Client: My target is an SCP2 domain-containing protein from Alphaproteobacteria. The site is a mostly helical surface with adjoining loops and a short stretch of strand.

The target sequence is: MLWKSRRDEAHMANTKKQMKPSSLARQAEDEIEALIRAALTPDVSLGAKLKFVHEGAGVVFIDGTKKPNVVHRRDEPADCTVHIDPVLNLAIFQQRADRTEAFRQGRIRIVGDVHVVGLLRPIMLRQSNATEDGFRE

My starting antibody Fv is: VH: QITLKESGPTLVKPTQTLTLTCTVSGFSLAYYLVNWIRQPPGKALEWLGVIDFNGNQNYNAAFMSRLTITKDNSKNQVVLTMNNMDPVDTATYYCARSNGVQFNFYFDYWGQGTLVTVSS VL: DIQMTQSPSSLSASVGDRVTITCKASQDINVAVAWYQQKPGKAPKLLIYDASNRYTGVPDRFSGSGYGTDFTFTISSLQPEDIATYFCQQDLRTPYTFGQGTKLEIK

Predicted starting complex, target first:
């Protein structure tokens, strides 16, 4: 008899009853990559390299030195690196968790040029609008 | 109560080194950035730079050859050092807080400012 | 460096008037604009962030809009205490840069 985790039930607003915590981490990372790809426009270069290192999953890397911007999963040197749990990171992208509080709790570690994270603000704003009510304007 | 206060005011002769101390209260330098910004009389504000959470300096390229920013989290102090001062560096100098972790870098709290005069 | 060009440089208006100030960025900054009020002899005070969000405690008469390169700051009904210089600032890319300011006077 297989049992269900609470996290699997939360995801089972879409019927994923048997997902393990490591599978939830990889699914959150996949969702983050998809959100980033959808929000990056082909006509605006970020101008820097930013990566997320996700505990229990992998890397989401944004090469903003390319036009168009390139997103991949290889762990390469970046101008800024954010170390974070992927489930938490997804919650932050969707404005369901507070970044400052998570940072104060030691759940986020930023290495390199901190100003590079600011280049993601358009991505964060786009996700917030889409998540809150489908269309607020 | 969040406060920032710059040392001074200061009179500096040309070629001398300016040192300003920003003392903060009501927040931790471990979790917020303190920036240095100046305003020449009647002119636009100019961002000088910041020292980040990890001790990395991020300076405006126009000033980086003369500029050092350091901090001491236990003393709640951020120190600006600017070498080779010139009369054109006469300005009001501000320290101001930003929150880089929220992916924004606007300045929500400012010190009152300190006048730095560079004159023979 | 991203240049922020503000217009007009000064303006004079009556109490109750609608006042509009514009700021143009030299490149696309999405919504990464803040607006500040600076009264004579005082430090700037944050009014608007992310182009359109009022900072805590800022009266409803202050608003902002815009996207990309063209941004507008509006005072819907000018009050006597609004005499100040107003600045835009981009906060997308270092070095963070400011408009040259708009000096607002009341007739």
């Amino acid at each position: 008899m297989l049992w269900k985790s609470r996290r699997d039930e939360a995801h089972m607003a879409n019927t994923k009853k048997q997902m393990k915590p490591s599978s939830l981490a990889r699914q959150a990372e996949d969702e983050i990559e998809a959100l980033i790809r959808a929000a990056l426009t082909p006509d605006v270069s970020l101008g820097a390299k930013l990566k997320f290192v996700h505990e229990g999953a992998g890397v989401v890397f944004i090469d903003g030195t390319k036009k168009p911007n390139v997103v991949h999963r290889r762990d390469e040197p970046a101008d800024c690196t954010v170390h974070i749990d992927p489930v938490l990171n997804l919650a932050i992208f969707q404005q369901r968790a507070d970044r400052t509080e998570a940072f104060r709790q030691g759940r986020i570690r930023i290495v390199g040029d901190v100003h590079v994270v600011g280049l993601l603000r358009p991505i964060m704003l786009r996700q917030s609008n889409a998540t809150e009510d489908g269309f607020r304007e | 109560q969040i406060t920032l206060k710059e040392s001074g005011p200061t009179l500096v002769k040309p070629t001398q080194t300016l040192t300003l101390t920003c003392t903060v209260s009501g927040f931790s330098l471990a979790y917020y950035l303190v920036n240095w910004i100046r305003q020449p009389p009647g002119k636009a504000l100019e961002w000088l730079g910041v020292i980040d959470f990890n001790g990395n300096q991020n300076y405006n390229a126009a000033f980086m050859s003369r500029l050092t920013i350091t901090k001491d989290n236990s003393k709640n102090q951020v120190v600006l050092t600017m070498n080779n001062m010139d009369p054109v560096d006469t300005a009001t100098y501000y320290c101001a807080r930003s929150n880089g972790v929220q992916f924004n870098f606007y300045f929500d709290y400012w010190g009152q400012g300190t006048l730095v005069t560079v004159s023979s | 460096d991203i240049q922020m060009t503000q217009s007009p440089s000064s303006l004079s208006a009556s109490v109750g008037d609608r006042v509009t100030i514009t700021c143009k960025a030299s490149q696309d900054i999405n919504v990464a604009v803040a607006w500040y009020q600076q009264k004579p002899g005082k430090a700037p005070k944050l009014l608007i962030y992310d182009a359109s969000n009022r900072y805590t405690g800022v009266p409803d008469r202050f608003s902002g809009s815009g996207y990309g390169t063209d941004f507008t700051f509006t005072i819907s009904s000018l009050q006597p205490e609004d005499i100040a210089t107003y600045f835009c600032q981009q906060d997308l890319r270092t070095p963070y840069t400011f408009g040259q300011g708009t000096k607002l006077e009341i007739k």

Consultant: All structures and binding outcomes here are computed, not measured. Numbering is sequential along each chain. HC and LC mark the antibody's heavy and light chains, and unprefixed residues are the target's.

Client: What does HC N56D + LC D50L do?

Consultant: Predicted affinity is lower than for the parent sequence, meaning the best design so far. LC D50 forms a salt bridge with R121, which leucine only grazes, while HC 56 skims G112 either way. The lost charge pair is the likelier cause.

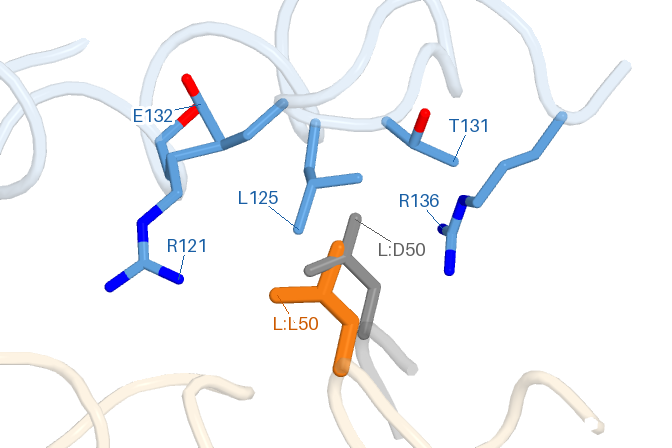
LC D50L near R121 and E132, with the old side chain gray, the new one orange and target residues blue. In every panel, a dashed line is a polar contact in that particular model; the description keeps to bonds found in a majority of the models.

Client: And HC F103L + LC I29V?

Consultant: This pair is predicted to be helpful, and the variant becomes the parent sequence. HC L103 keeps the phenylalanine's contacts with R99 and V117, but rests against G118 and R121 instead of L120 and M124. The gain comes although LC D91 loses its salt bridge to R121. LC 29 stays off the target, yet could contribute indirectly.

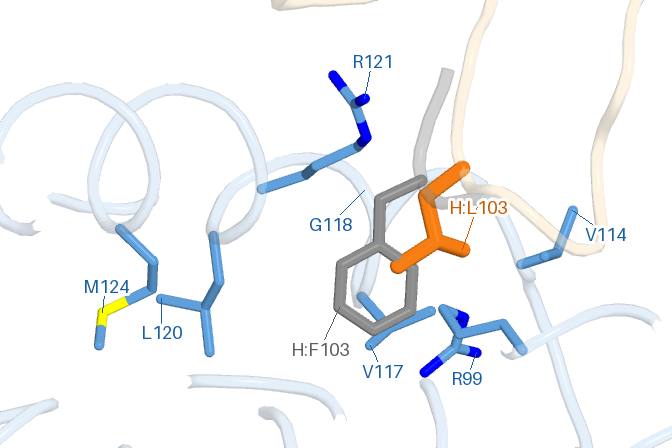
HC F103L among R99, V117, G118 and R121.

Client: How about LC R93Y + LC T94K?

Consultant: Predicted affinity is lower. Lysine adds a salt bridge to D113, but HC N58 loses its hydrogen bond there. Tyrosine still touches L119 but lacks arginine's hydrogen bonds to the S45 and L46 backbone. These losses may outweigh the new bridge.

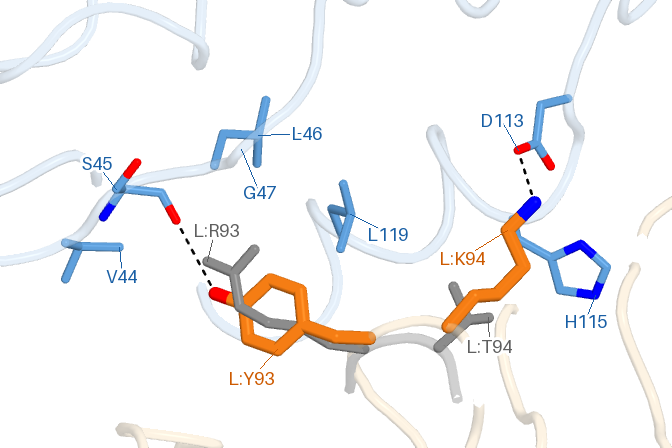
LC R93Y + LC T94K with S45, L46, D113, H115 and L119.

Client: What comes of LC S52R + LC T94E + LC Y96K?

Consultant: They are predicted to be very harmful. The LC Y96 ring lies against H115, and lysine gives up that contact. LC R52 approaches the similarly charged R136, and LC E94, still touching H115, may sit poorly near the acidic D113. Any of these could matter.

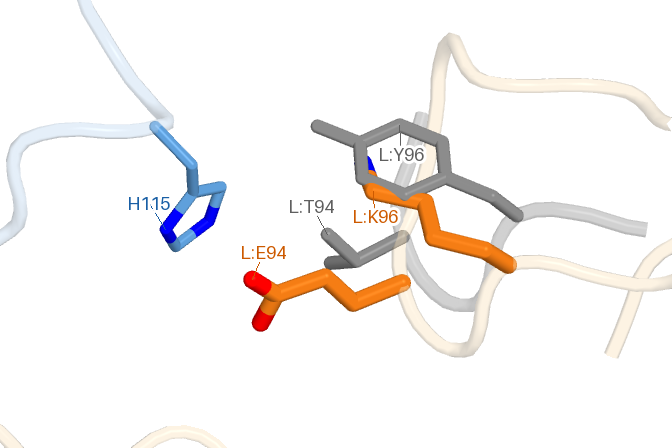
LC T94E + LC Y96K beside H115.

Client: And HC F105W + LC D50Y?

Consultant: Predicted affinity is far lower, and the variant cannot be placed reliably on the target. In the parent sequence, HC F105 fits against H115 and G118, and LC D50 pairs with R121. Extra bulk and a missing charge are plausible causes.

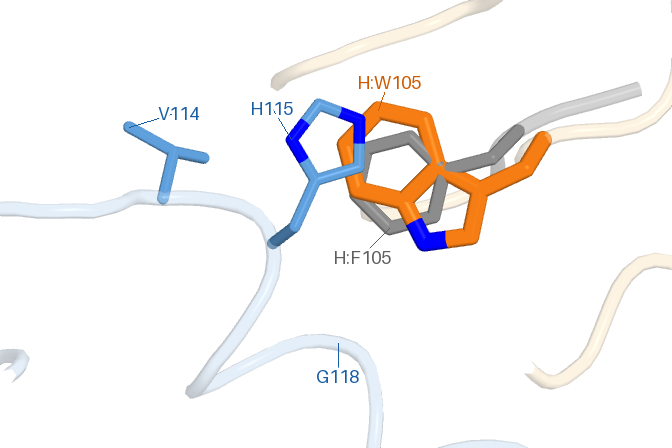
HC F105W with V114, H115 and G118.

Client: What about HC L33K + HC F105Y?

Consultant: This is predicted to be strongly harmful, with no dependable binding geometry. Both original side chains are nonpolar and lie near H115, so I suspect a charge or hydroxyl is hard to accommodate there.

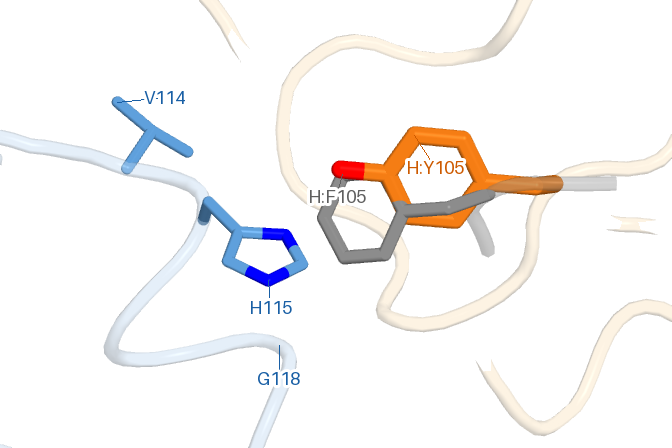
HC F105Y with V114, H115 and G118.

Client: How does HC D52Y + LC N30L + LC L92I fare?

Consultant: It is predicted to be harmless but no better, so the parent sequence stays. HC Y52 settles against V114, LC L30 reaches I123 as well as P122, and LC I92 keeps L119 and P122. Losses elsewhere, including the HC V101 backbone hydrogen bond to R99, may offset the added packing.

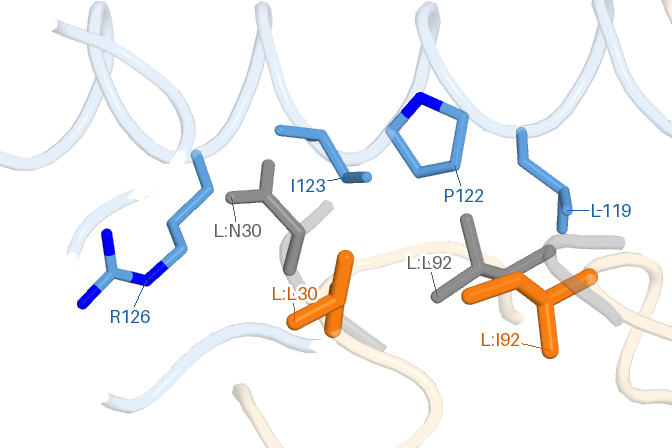
LC N30L + LC L92I near L119, P122 and I123.

Client: And HC V50I + HC L103E?

Consultant: Predicted affinity is much lower. HC 50 touches H115 either way. Glutamate gains a salt bridge to R99 but leaves G118, and the hydrogen bonds from HC V101 to R99 and LC R93 to S45 disappear. Burying a charge beside V117, where phenylalanine and leucine both fit, may cost more than the bridge repays.

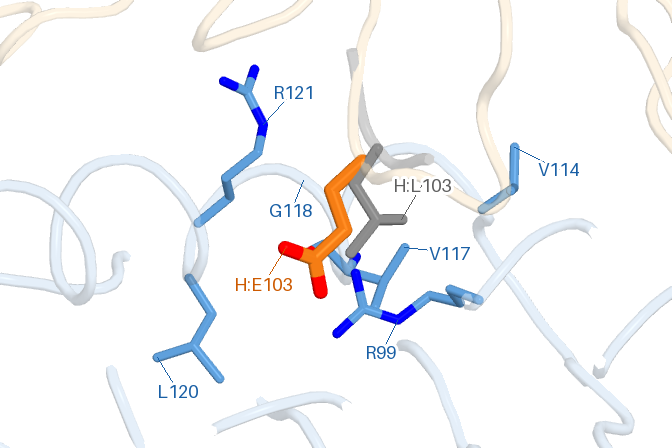
HC L103E among R99, V117, G118 and R121.

Client: What does HC Y31F + LC V31N do?

Consultant: The pair is predicted to be very harmful. Either ring at HC 31 lies against target F103 and R104, LC 31 has only glancing contacts before and after, and LC A32 loses touch with P122. These small changes do not explain so large a drop.

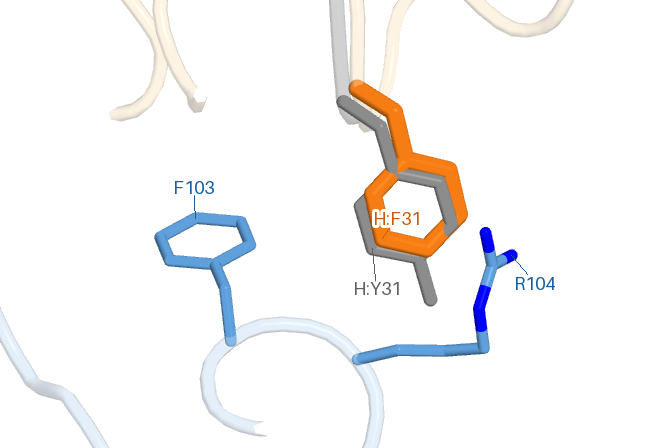
HC Y31F beside target F103 and R104.

Client: How about HC A30S + HC N99D + HC N104Q?

Consultant: Predicted affinity is higher, and all three swaps join the parent sequence. HC 104 trades a hydrogen bond to R121 for packing against it, HC D99 now brushes T100, and HC 30 still skims target F103. Aspartate may suit this arginine-rich site, but the contacts offer no clear explanation.

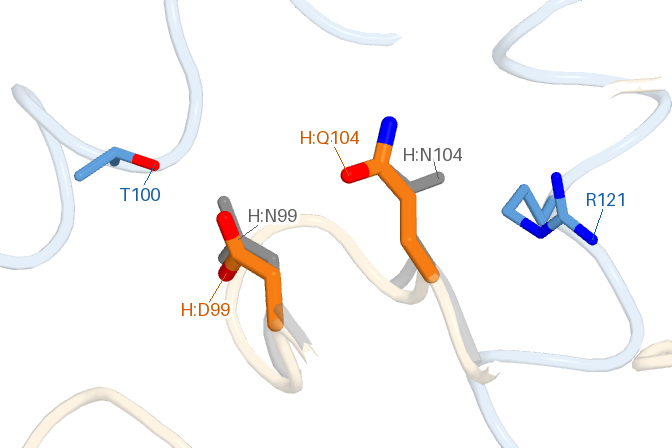
HC N104Q + HC N99D with T100 and R121.

Client: And HC L33G + LC T94K?

Consultant: Predicted affinity is far higher, making this the new parent sequence. LC K94 again bridges to D113 while keeping threonine's contact with H115, this time with LC R93 retained. HC G33 makes no lasting contact, but removing leucine may give its neighbours room: HC D52 now hydrogen-bonds to H115 and no longer sits close to the like-charged D113, though HC V50 loses H115. Neither swap can take sole credit.

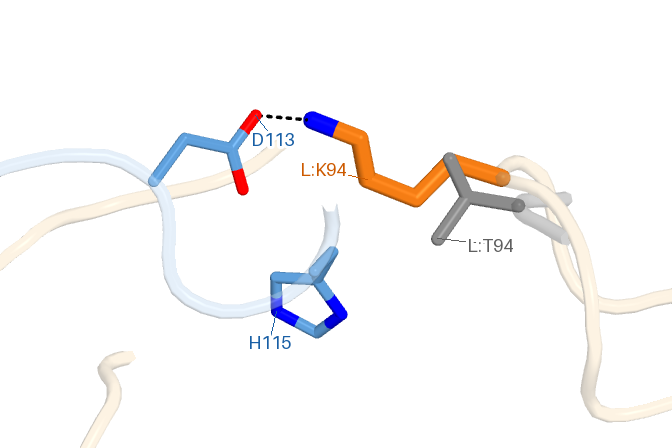
LC T94K with D113 and H115.

Client: What comes of HC Y31F + LC D91E?

Consultant: Predicted affinity is about unchanged, so the parent sequence stands. Phenylalanine keeps target F103 and R104 and adds T100, while glutamate preserves the salt bridge to R121. This suggests the earlier drop with HC Y31F owes more to LC V31N, although the backgrounds differ.

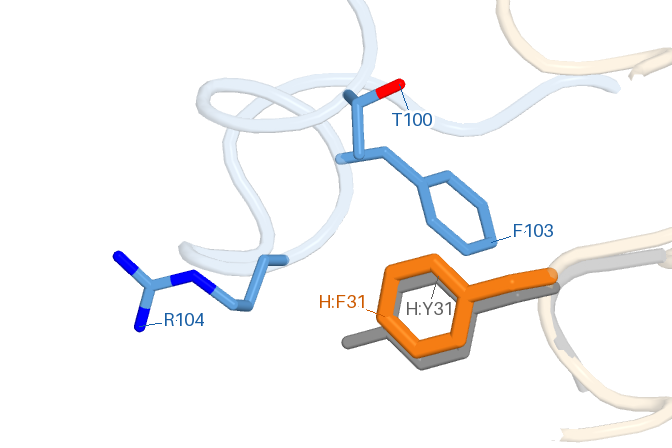
HC Y31F beside target T100, F103 and R104.

Client: And HC D52V + HC Q102W?

Consultant: These are predicted to be very harmful, leaving no trustworthy model of the complex. In the parent sequence, HC D52 hydrogen-bonds to H115, and HC Q102 to D98 and T100. Valine cannot make such side-chain bonds, and bulky tryptophan is unlikely to reproduce glutamine's.

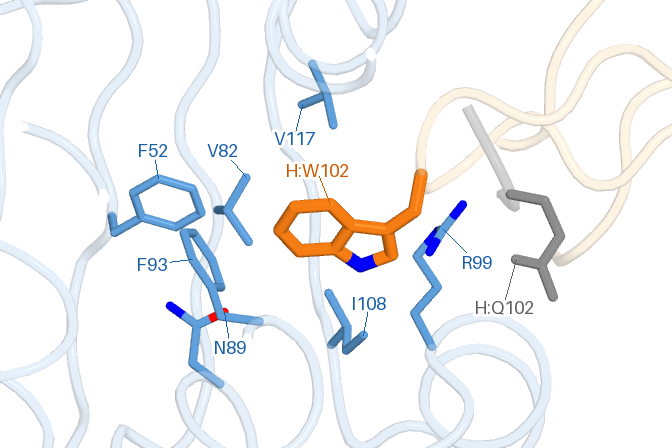
HC Q102W with target residues including F52, F93, R99 and V117.

Client: What about HC D99S + LC D50N + LC L92V?

Consultant: Predicted affinity is far lower, and where this variant sits is uncertain. Asparagine removes the charge that pairs with R121, valine shortens the side chain meeting L119 and P122, and serine removes an acid near T100. Every variant replacing LC D50 fares worse, though none changes it alone.

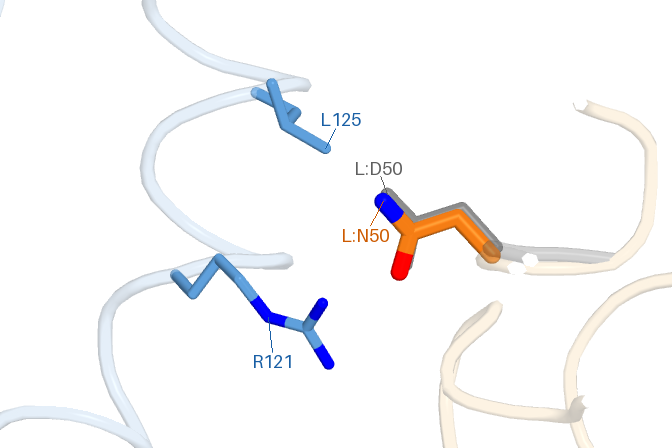
LC D50N near R121 and L125, with the variant overlaid on the parent sequence's pose.

Client: Which design comes out best overall?

Consultant: The one carrying HC A30S + HC L33G + HC N99D + HC F103L + HC N104Q + LC I29V + LC T94K. Its predicted affinity is far higher than the starting design's, and its interface is modelled with confidence.

Its sequence is: VH: QITLKESGPTLVKPTQTLTLTCTVSGFSLSYYGVNWIRQPPGKALEWLGVIDFNGNQNYNAAFMSRLTITKDNSKNQVVLTMNNMDPVDTATYYCARSDGVQLQFYFDYWGQGTLVTVSS VL: DIQMTQSPSSLSASVGDRVTITCKASQDVNVAVAWYQQKPGKAPKLLIYDASNRYTGVPDRFSGSGYGTDFTFTISSLQPEDIATYFCQQDLRKPYTFGQGTKLEIK

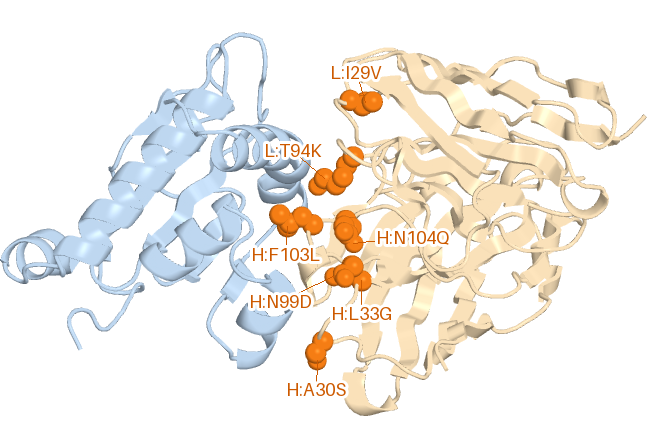
The whole final complex, with the target pale blue, the binder pale orange and side chains that differ from the start as orange spheres.

Client: So what does this target want from a binder?

Consultant: The predictions favor matched charges around a snug nonpolar core. Acids at LC 50 and LC 91 pair with R121, with either aspartate or glutamate serving at LC 91, and lysine at LC 94 pairs with D113.

For packing, they favor leucine at HC 103 against V117 and G118, and leucine or isoleucine at LC 92 against L119 and P122. Aromatic HC Y31 and HC F53 cover target F103, while HC F105 and LC Y96 meet H115. Glycine at HC 33 may leave useful room nearby. Hydrogen bonds complete the interface: HC D52 to H115, HC Q102 to D98 and T100, and HC N54 and LC R93 to the target backbone.

The predictions argue against neutralizing LC D50, enlarging HC F105 or HC Q102, replacing LC R93 with tyrosine or LC V31 with asparagine, and putting charges at HC 33, HC 103 or LC 96. Because every variant combines swaps, each of these single-position preferences remains an inference.